# Nanobody mutations against an HTH AsnC-type protein

The target was an HTH AsnC-type domain-containing protein from the TACK group.

Target sequence: MVETLDRKLLAKLLENSRTPIYKMAEELGVTRQTLSKKLKKLEKEYSLKYTVLPDLKKLGLNLKAYVLLSITSSDEARRKVETKIRKMKEIAQAHYIYGRFDMLLEVLVKDRDELSKLIDVLHETEGVQETETYIVREEVKYKPMDPLLKAMKDRKK

Starting nanobody, numbered sequentially along the chain: QVQLVESGGGLVQAGGTLKLSCAASGSTFNINAMAWYRQAPGKQRELVASIRSSGITRYADSVKGRFTISKDNAENTLYLRMNSLKPEDTAVYYCKARDMTEYRARNYWGQGTQVTVSS

Structure prediction before any mutation:
Amino acid sequence: MVETLDRKLLAKLLENSRTPIYKMAEELGVTRQTLSKKLKKLEKEYSLKYTVLPDLKKLGLNLKAYVLLSITSSDEARRKVETKIRKMKEIAQAHYIYGRFDMLLEVLVKDRDELSKLIDVLHETEGVQETETYIVREEVKYKPMDPLLKAMKDRKK
Amino acid sequence: QVQLVESGGGLVQAGGTLKLSCAASGSTFNINAMAWYRQAPGKQRELVASIRSSGITRYADSVKGRFTISKDNAENTLYLRMNSLKPEDTAVYYCKARDMTEYRARNYWGQGTQVTVSS
Repeated sequence: MVETLDRKLLAKLLENSRTPIYKMAEELGVTRQTLSKKLKKLEKEYSLKYTVLPDLKKLGLNLKAYVLLSITSSDEARRKVETKIRKMKEIAQAHYIYGRFDMLLEVLVKDRDELSKLIDVLHETEGVQETETYIVREEVKYKPMDPLLKAMKDRKK
Repeated sequence: QVQLVESGGGLVQAGGTLKLSCAASGSTFNINAMAWYRQAPGKQRELVASIRSSGITRYADSVKGRFTISKDNAENTLYLRMNSLKPEDTAVYYCKARDMTEYRARNYWGQGTQVTVSS
């Protein structure tokens, strides 16, 4: 029962953070003043960040790829690869993984020419041994907050 | 699988010439880029020259006009002709190849060959 309003408010924000306060208050059965205070508390407590997620294809980033990357076992080489990856703006995400490869990269670029240049840069970086590239053909789902939204809508104690 | 074997290193007087070779064996894949690197004692490995399958070459400033990189595509053999050698060129020279088959790319390195330039 405690935090039920917190979960419902967060769910509303995850669905559309630009919903007017009066509308969220009406839907949640509270006053605008109560909701406004709760929102400020949530923003601080959970360090909420507001941004926009535009349609990247309409802005010219038409190619998404996932790149698996293997690195020599040297600690120095790994640090150099990490430093290089952090500077590469074409790389949206980078993760160490378990398995045959060491890292998984999410890459967003304009076209295949830019992808090829990015692969060249990776292979010129000390420590990089192998890459395997998977170009996204079709995006079936991109809802990164759906799991959190599901958890926030659960009302069980 | 690609194995790279360098040869042609040795001792030479300043102003001399050497030709390094790097033979790629077991190459059932597409070698689309090859390069020479060098490492002097106590220094980081540095790019000397590179060549792409397109024929585009790149040289380190310190060797421009003196060194020539070339590749025999039929033999998958990389060469480095080094003219006007200087004591500063003393290093272990390594061959690097990138094998690329469709969406996979892998770097291979040779064991290195020593070049020593005496004054």

All structures and binding effects reported here were computed, and none were measured.

## Step 1: Arg98→Lys + Tyr103→Trp + Ala105→Ser

According to the model, these CDR3 mutations likely diminished binding greatly. Arg98 had formed a salt bridge with target Asp120 and, like Ala105, rested against target His123. The backbones of Tyr103 and Ala105 had hydrogen-bonded to target Thr133 and Thr131. The variant had no reliable pose, so no single mutation could be blamed, and the starting sequence remained the working design.

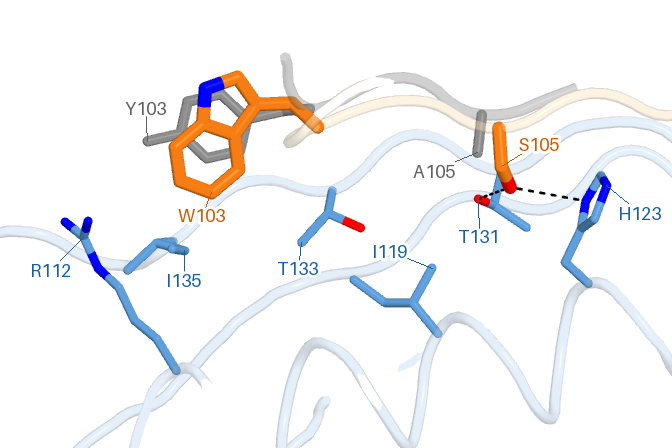
Ala105→Ser and Tyr103→Trp near target His123, Thr131 and Thr133, with old side chains gray, new ones orange and target residues blue. These views use one predicted model apiece and draw its polar contacts as dashes; a bond that most other predictions lack is treated as absent in the text.

## Step 2: Asn107→Thr

With Asn107→Thr, the binder was predicted to bind far less readily. This CDR3 asparagine had hydrogen-bonded to target His123 and to the backbones of His123, Val128 and Gln129. Shorter, branched threonine probably could not reproduce the amide's share of that network. No dependable pose emerged, and the mutation was dropped.

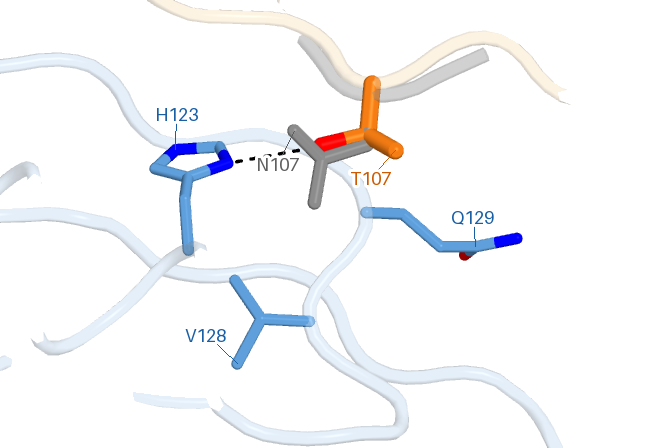
Asn107→Thr beside target His123, Val128 and Gln129.

## Step 3: Ala33→Tyr + Arg52→Tyr + Arg58→Lys

With these mutations, recognition of the target was expected to improve. In CDR2, Tyr52 traded arginine's salt bridge with target Asp120 for packing against it and a hydrogen bond to target Glu124. Lys58 lost arginine's salt bridge with Glu124 and only grazed it, as did Tyr33 in CDR1, where alanine had made no steady contact.

Elsewhere, binder Met100 settled against target Ile119, and framework Gln44 against target Glu76. A closer fit may have outweighed the lost charge pairs, though no mutation was tested alone. All three entered the working design.

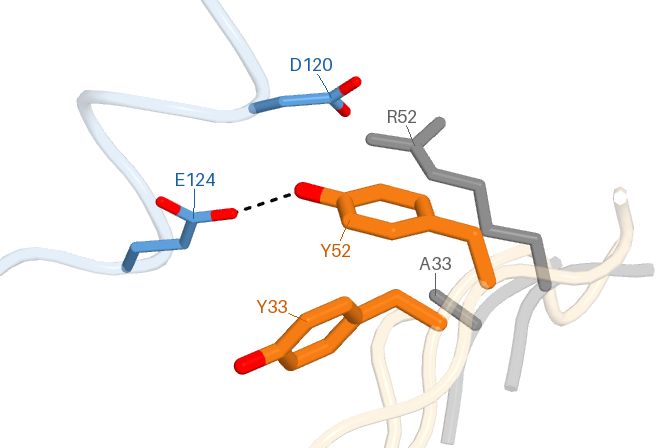
Arg52→Tyr and Ala33→Tyr with target Asp120 and Glu124.

## Step 4: Arg98→His

Predicted affinity for Arg98→His fell far below that of the working design. Histidine is shorter and mostly uncharged, so it probably could not replace arginine's salt bridge to target Asp120 while lying against His123. The model could not place the variant with confidence, and Arg98 stayed.

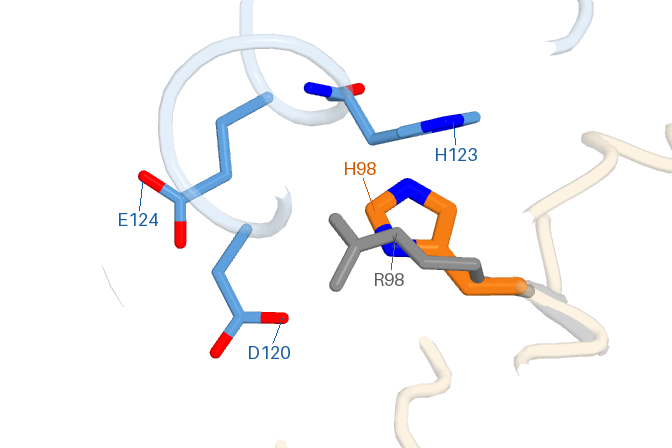
Arg98→His overlaid on the working design's pose, near target Asp120, His123 and Glu124.

## Step 5: Ile56→Ser + Tyr103→Phe

Against the working design, this pair was predicted to make a better binder. Phe103 kept the backbone hydrogen bond to target Thr133 and added packing against Ile135, a hydrophobic neighbor that may suit a ring without a hydroxyl. Binder Glu102 gained contact with target Arg112, while Gln44 lost its packing against Glu76. CDR2 position 56 had no steady contact before or after, leaving its contribution unknown. Both mutations were carried forward.

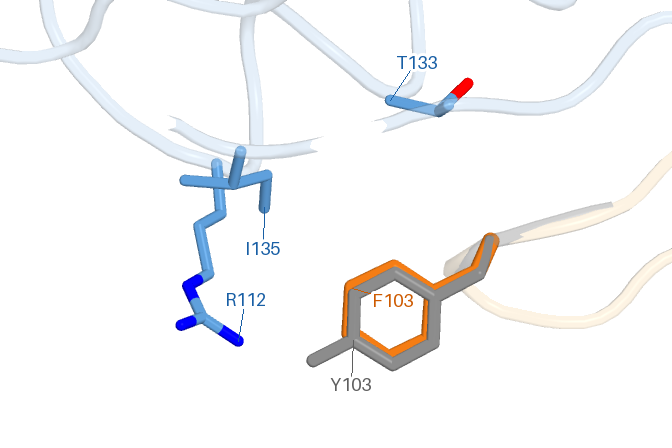
Tyr103→Phe among target Arg112, Thr133 and Ile135.

## Step 6: Arg104→Leu + Ala105→Asn + Asn107→Ser

The model indicated that this trio likely weakened binding severely. Leucine removed the charge that Arg104 had paired with target Glu132, asparagine added bulk beside target His123, and serine removed the amide at 107. Any of these could have explained the lack of a trustworthy pose, and none was kept.

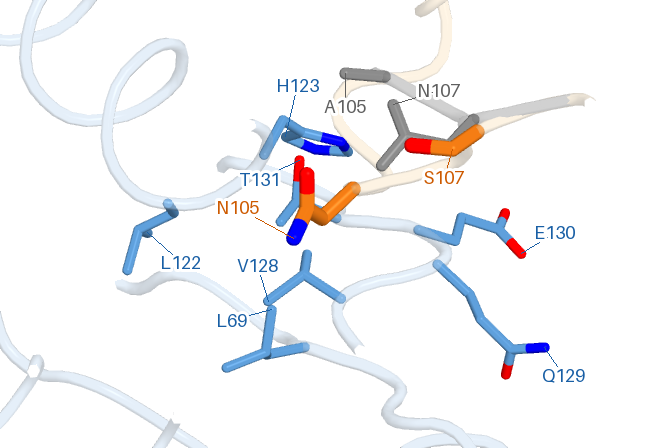
Ala105→Asn and Asn107→Ser overlaid on the working design's pose, near target His123, Val128, Gln129 and Thr131.

## Step 7: Tyr52→Arg + Arg98→Lys + Phe103→Tyr

Carrying these mutations, the binder was predicted to engage the target much less readily. It had no reliable pose and was set aside. Arg52 and Tyr103 had both been tolerated in the starting complex, so suspicion fell on Lys98, also present in step 1. Positive charge alone may not replace arginine's broad, flat guanidinium group beside target Asp120 and His123.

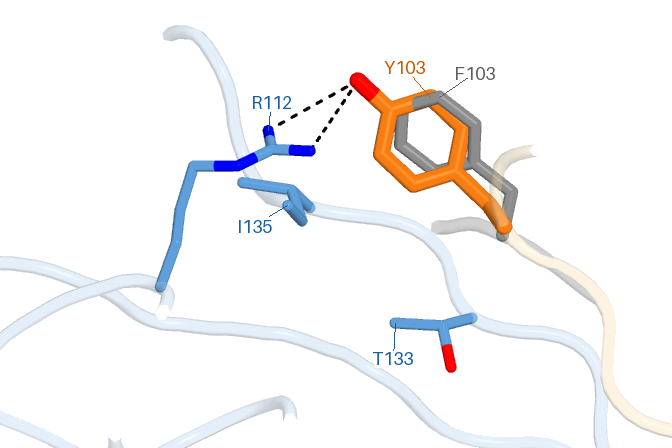
Phe103→Tyr near target Arg112, Thr133 and Ile135.

## Step 8: Tyr33→Phe + Phe103→Val + Asn107→Asp

Recognition was expected to deteriorate sharply with this combination. Tyr33 had only brushed target Glu124, but valine removed the ring lying against target Ile135. Aspartate preserved asparagine's shape at 107 while losing its side-chain hydrogen-bond donor, a probable mismatch for the target's backbone carbonyls. With no convincing pose, the effects could not be separated, and the variant was discarded.

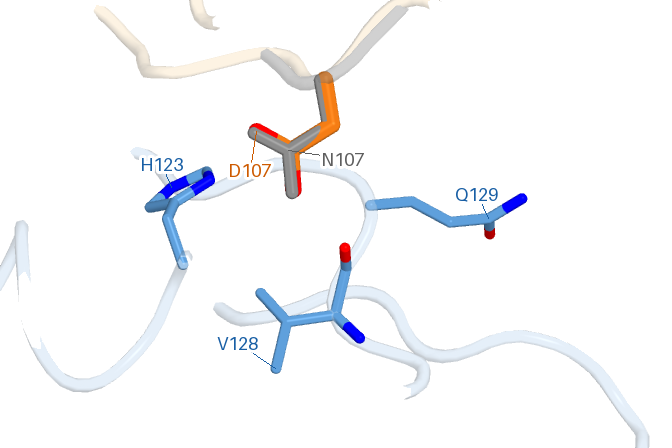
Asn107→Asp overlaid on the working design's pose, beside target His123, Val128 and Gln129.

## Step 9: Arg98→Ile + Met100→Ile + Ala105→Ser

Computed affinity showed a steep decline from the working design. Isoleucine at 98 could not form a salt bridge with target Asp120, while the other mutations altered side chains that had touched target Ile119 and His123. No reliable pose was available to apportion the loss, and all three were dropped.

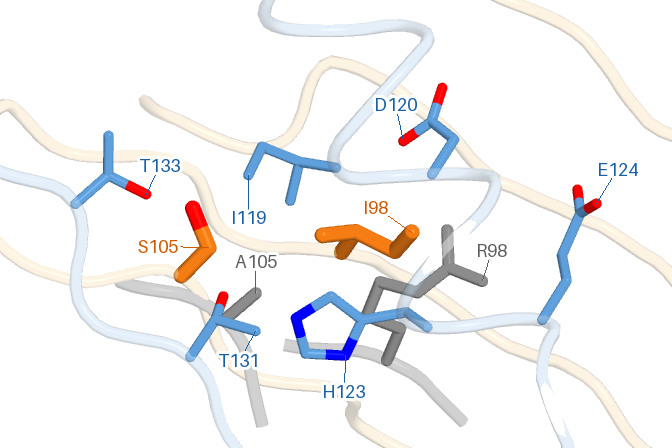
Ala105→Ser and Arg98→Ile near target Ile119, Asp120, His123 and Thr131.

## Step 10: Met100→Lys

Relative to the working design, Met100→Lys was predicted to give a stronger binder. Methionine in CDR3 had simply packed against target Ile119. Lysine preserved that contact and added a salt bridge to Asp120 and hydrogen bonds to Ser116, including its backbone. A long hydrocarbon stem with a charged tip apparently suited this mixed patch of helix, and Lys100 joined the working design.

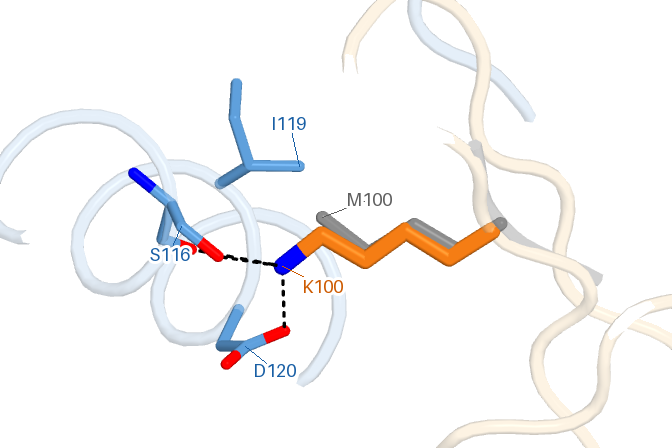
Met100→Lys with target Ser116, Ile119 and Asp120.

## Step 11: Ala105→Asn

By the model's account, Ala105→Asn likely reduced binding greatly. Asn105 retained alanine's contacts with target His123 and Thr131 and also reached Ile119, while binder Arg98 and Asn107 gained packing against target Asp120 and Gln129.

However, binder Lys100 lost its contact with Ile119 and its hydrogen bond to the Ser116 backbone, and Glu102 lost its packing against target Arg112. The larger residue seemed to crowd the rest of the loop out of position, so Ala105 stayed.

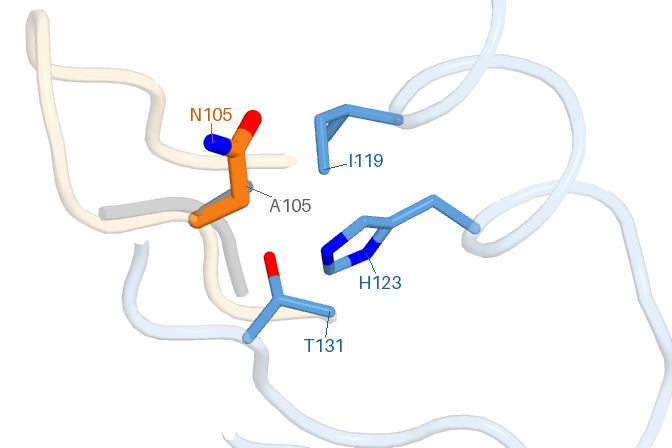
Ala105→Asn among target Ile119, His123 and Thr131.

## Step 12: Tyr52→His + Ala105→Leu

With this pair, the binder was predicted to bind much less readily. Histidine shortened the side chain that had spanned target Asp120 and Glu124, and leucine added bulk against His123. Crowding at 105 would agree with step 11, but without a dependable pose this remained an inference. Neither mutation was kept.

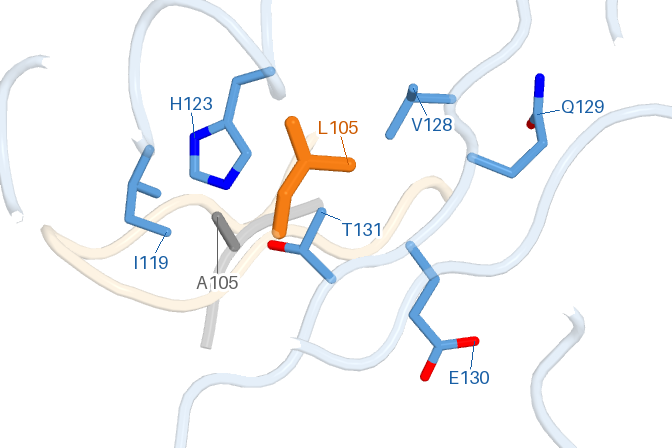
Ala105→Leu near target Ile119, His123 and Thr131.

## Step 13: Asn32→His + Tyr52→Phe

Recognition was expected to continue essentially unaltered. In CDR1, His32 preserved asparagine's hydrogen bond to target Asp120. Phe52 lost the hydrogen bond to target Glu124 and only skimmed Asp120, suggesting that tyrosine's contacts were dispensable, unless His32 compensated. The working design was unchanged.

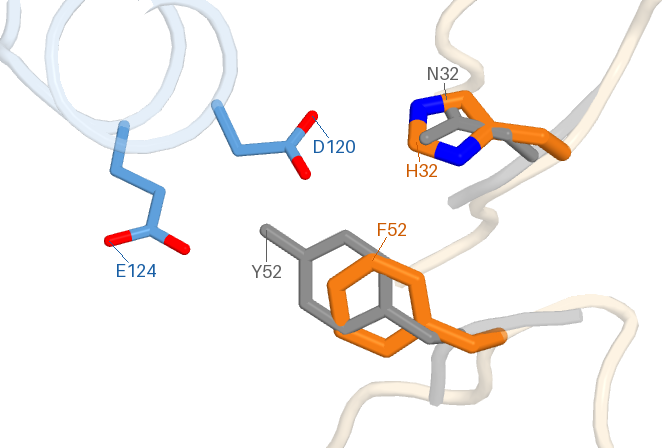
Tyr52→Phe and Asn32→His with target Asp120 and Glu124.

## Step 14: Tyr52→Arg + Lys100→Met

Predicted affinity dropped far below that of the working design. Arg52 replaced tyrosine's contacts with salt bridges to both target Asp120 and Glu124. Met100 still touched target Ile119 but lost lysine's bonds to Ser116 and Asp120. Given step 10, losing lysine probably explained at least part of the decline, which the new salt bridges did not offset. Both reversions were dropped.

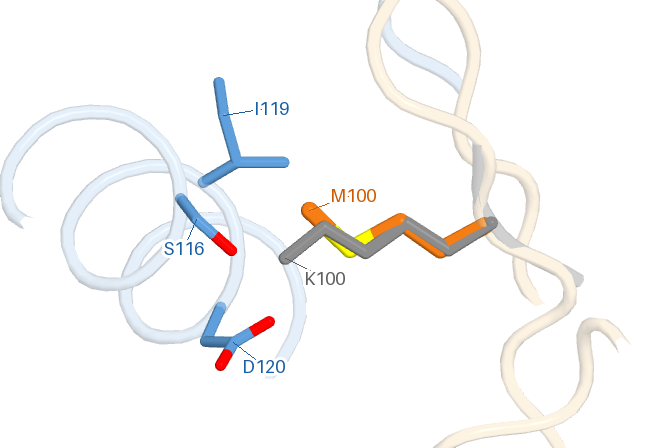
Lys100→Met beside target Ser116, Ile119 and Asp120.

## Step 15: Arg98→Ser + Lys100→Tyr

Compared with the working design, this pair was predicted to leave a far poorer binder. It removed both positive charges that had paired with target Asp120, probably depriving CDR3 of a main anchor on the helix. The model found no reliable pose, and the variant was discarded.

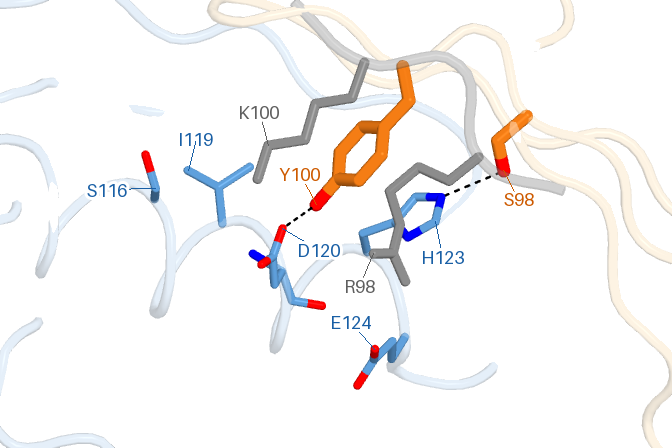
Lys100→Tyr and Arg98→Ser near target Ser116, Ile119, Asp120 and His123.

## Step 16: Arg106→Lys

From the model's results, Arg106→Lys likely had little or no effect on binding. Both side chains lay against target Glu130 without a salt bridge, so either long, basic residue seemed adequate at this CDR3 position. Arg106 was retained.

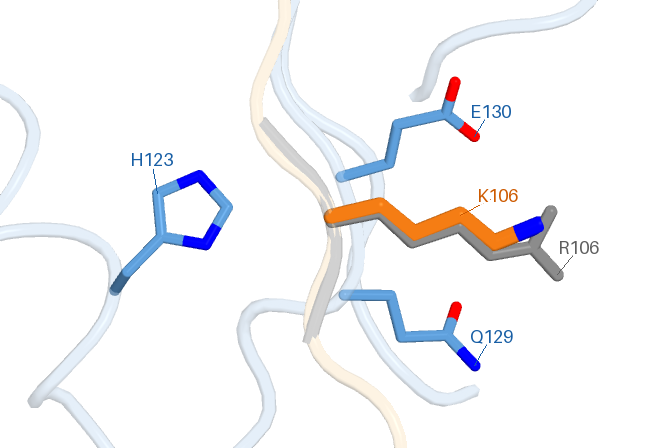
Arg106→Lys near target His123, Gln129 and Glu130.

## The final design

The best design came from step 10 and carried Ala33→Tyr + Arg52→Tyr + Ile56→Ser + Arg58→Lys + Met100→Lys + Tyr103→Phe. It was predicted to bind far better than the starting nanobody, with a confidently modelled interface.

Final sequence: QVQLVESGGGLVQAGGTLKLSCAASGSTFNINYMAWYRQAPGKQRELVASIYSSGSTKYADSVKGRFTISKDNAENTLYLRMNSLKPEDTAVYYCKARDKTEFRARNYWGQGTQVTVSS

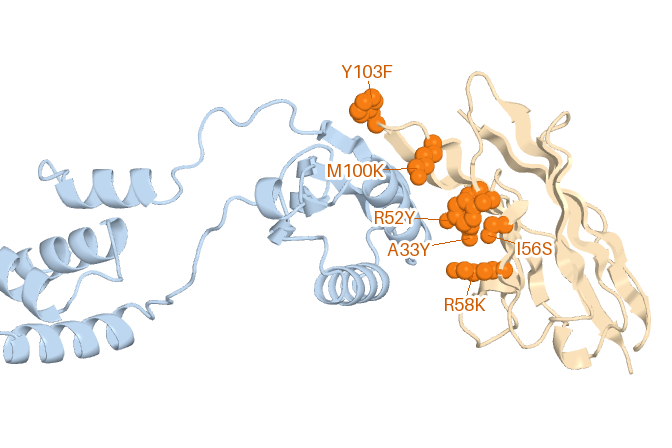
The final complex, with the target pale blue, the binder pale orange and side chains differing from the start as orange spheres.

## What this target wants from a binder

The predictions favored a CDR3 that paired its backbone with the target strand at Gln129, Thr131 and Thr133 while gripping the helix from Ser116 to His123. The best-supported binder side chains were arginine at 98 for Asp120 and His123, lysine at 100 for Ser116, Ile119 and Asp120, a small alanine at 105, and asparagine at 107 for hydrogen bonding around His123 and Val128.

Phenylalanine at 103 against target Ile135 and an aromatic ring at 52 near Asp120 were also favored, though only tested alongside other mutations. Binder Glu102 and Arg104 supplied complementary charges for target Arg112 and Glu132. Position 106 accepted lysine, and His32 with Phe52 was tolerated.

The predictions argued against replacing Arg98 or Asn107, even conservatively, enlarging Ala105, or removing the charge at 100. They also cautioned against adding contacts or salt bridges at the expense of those holding CDR3 in place.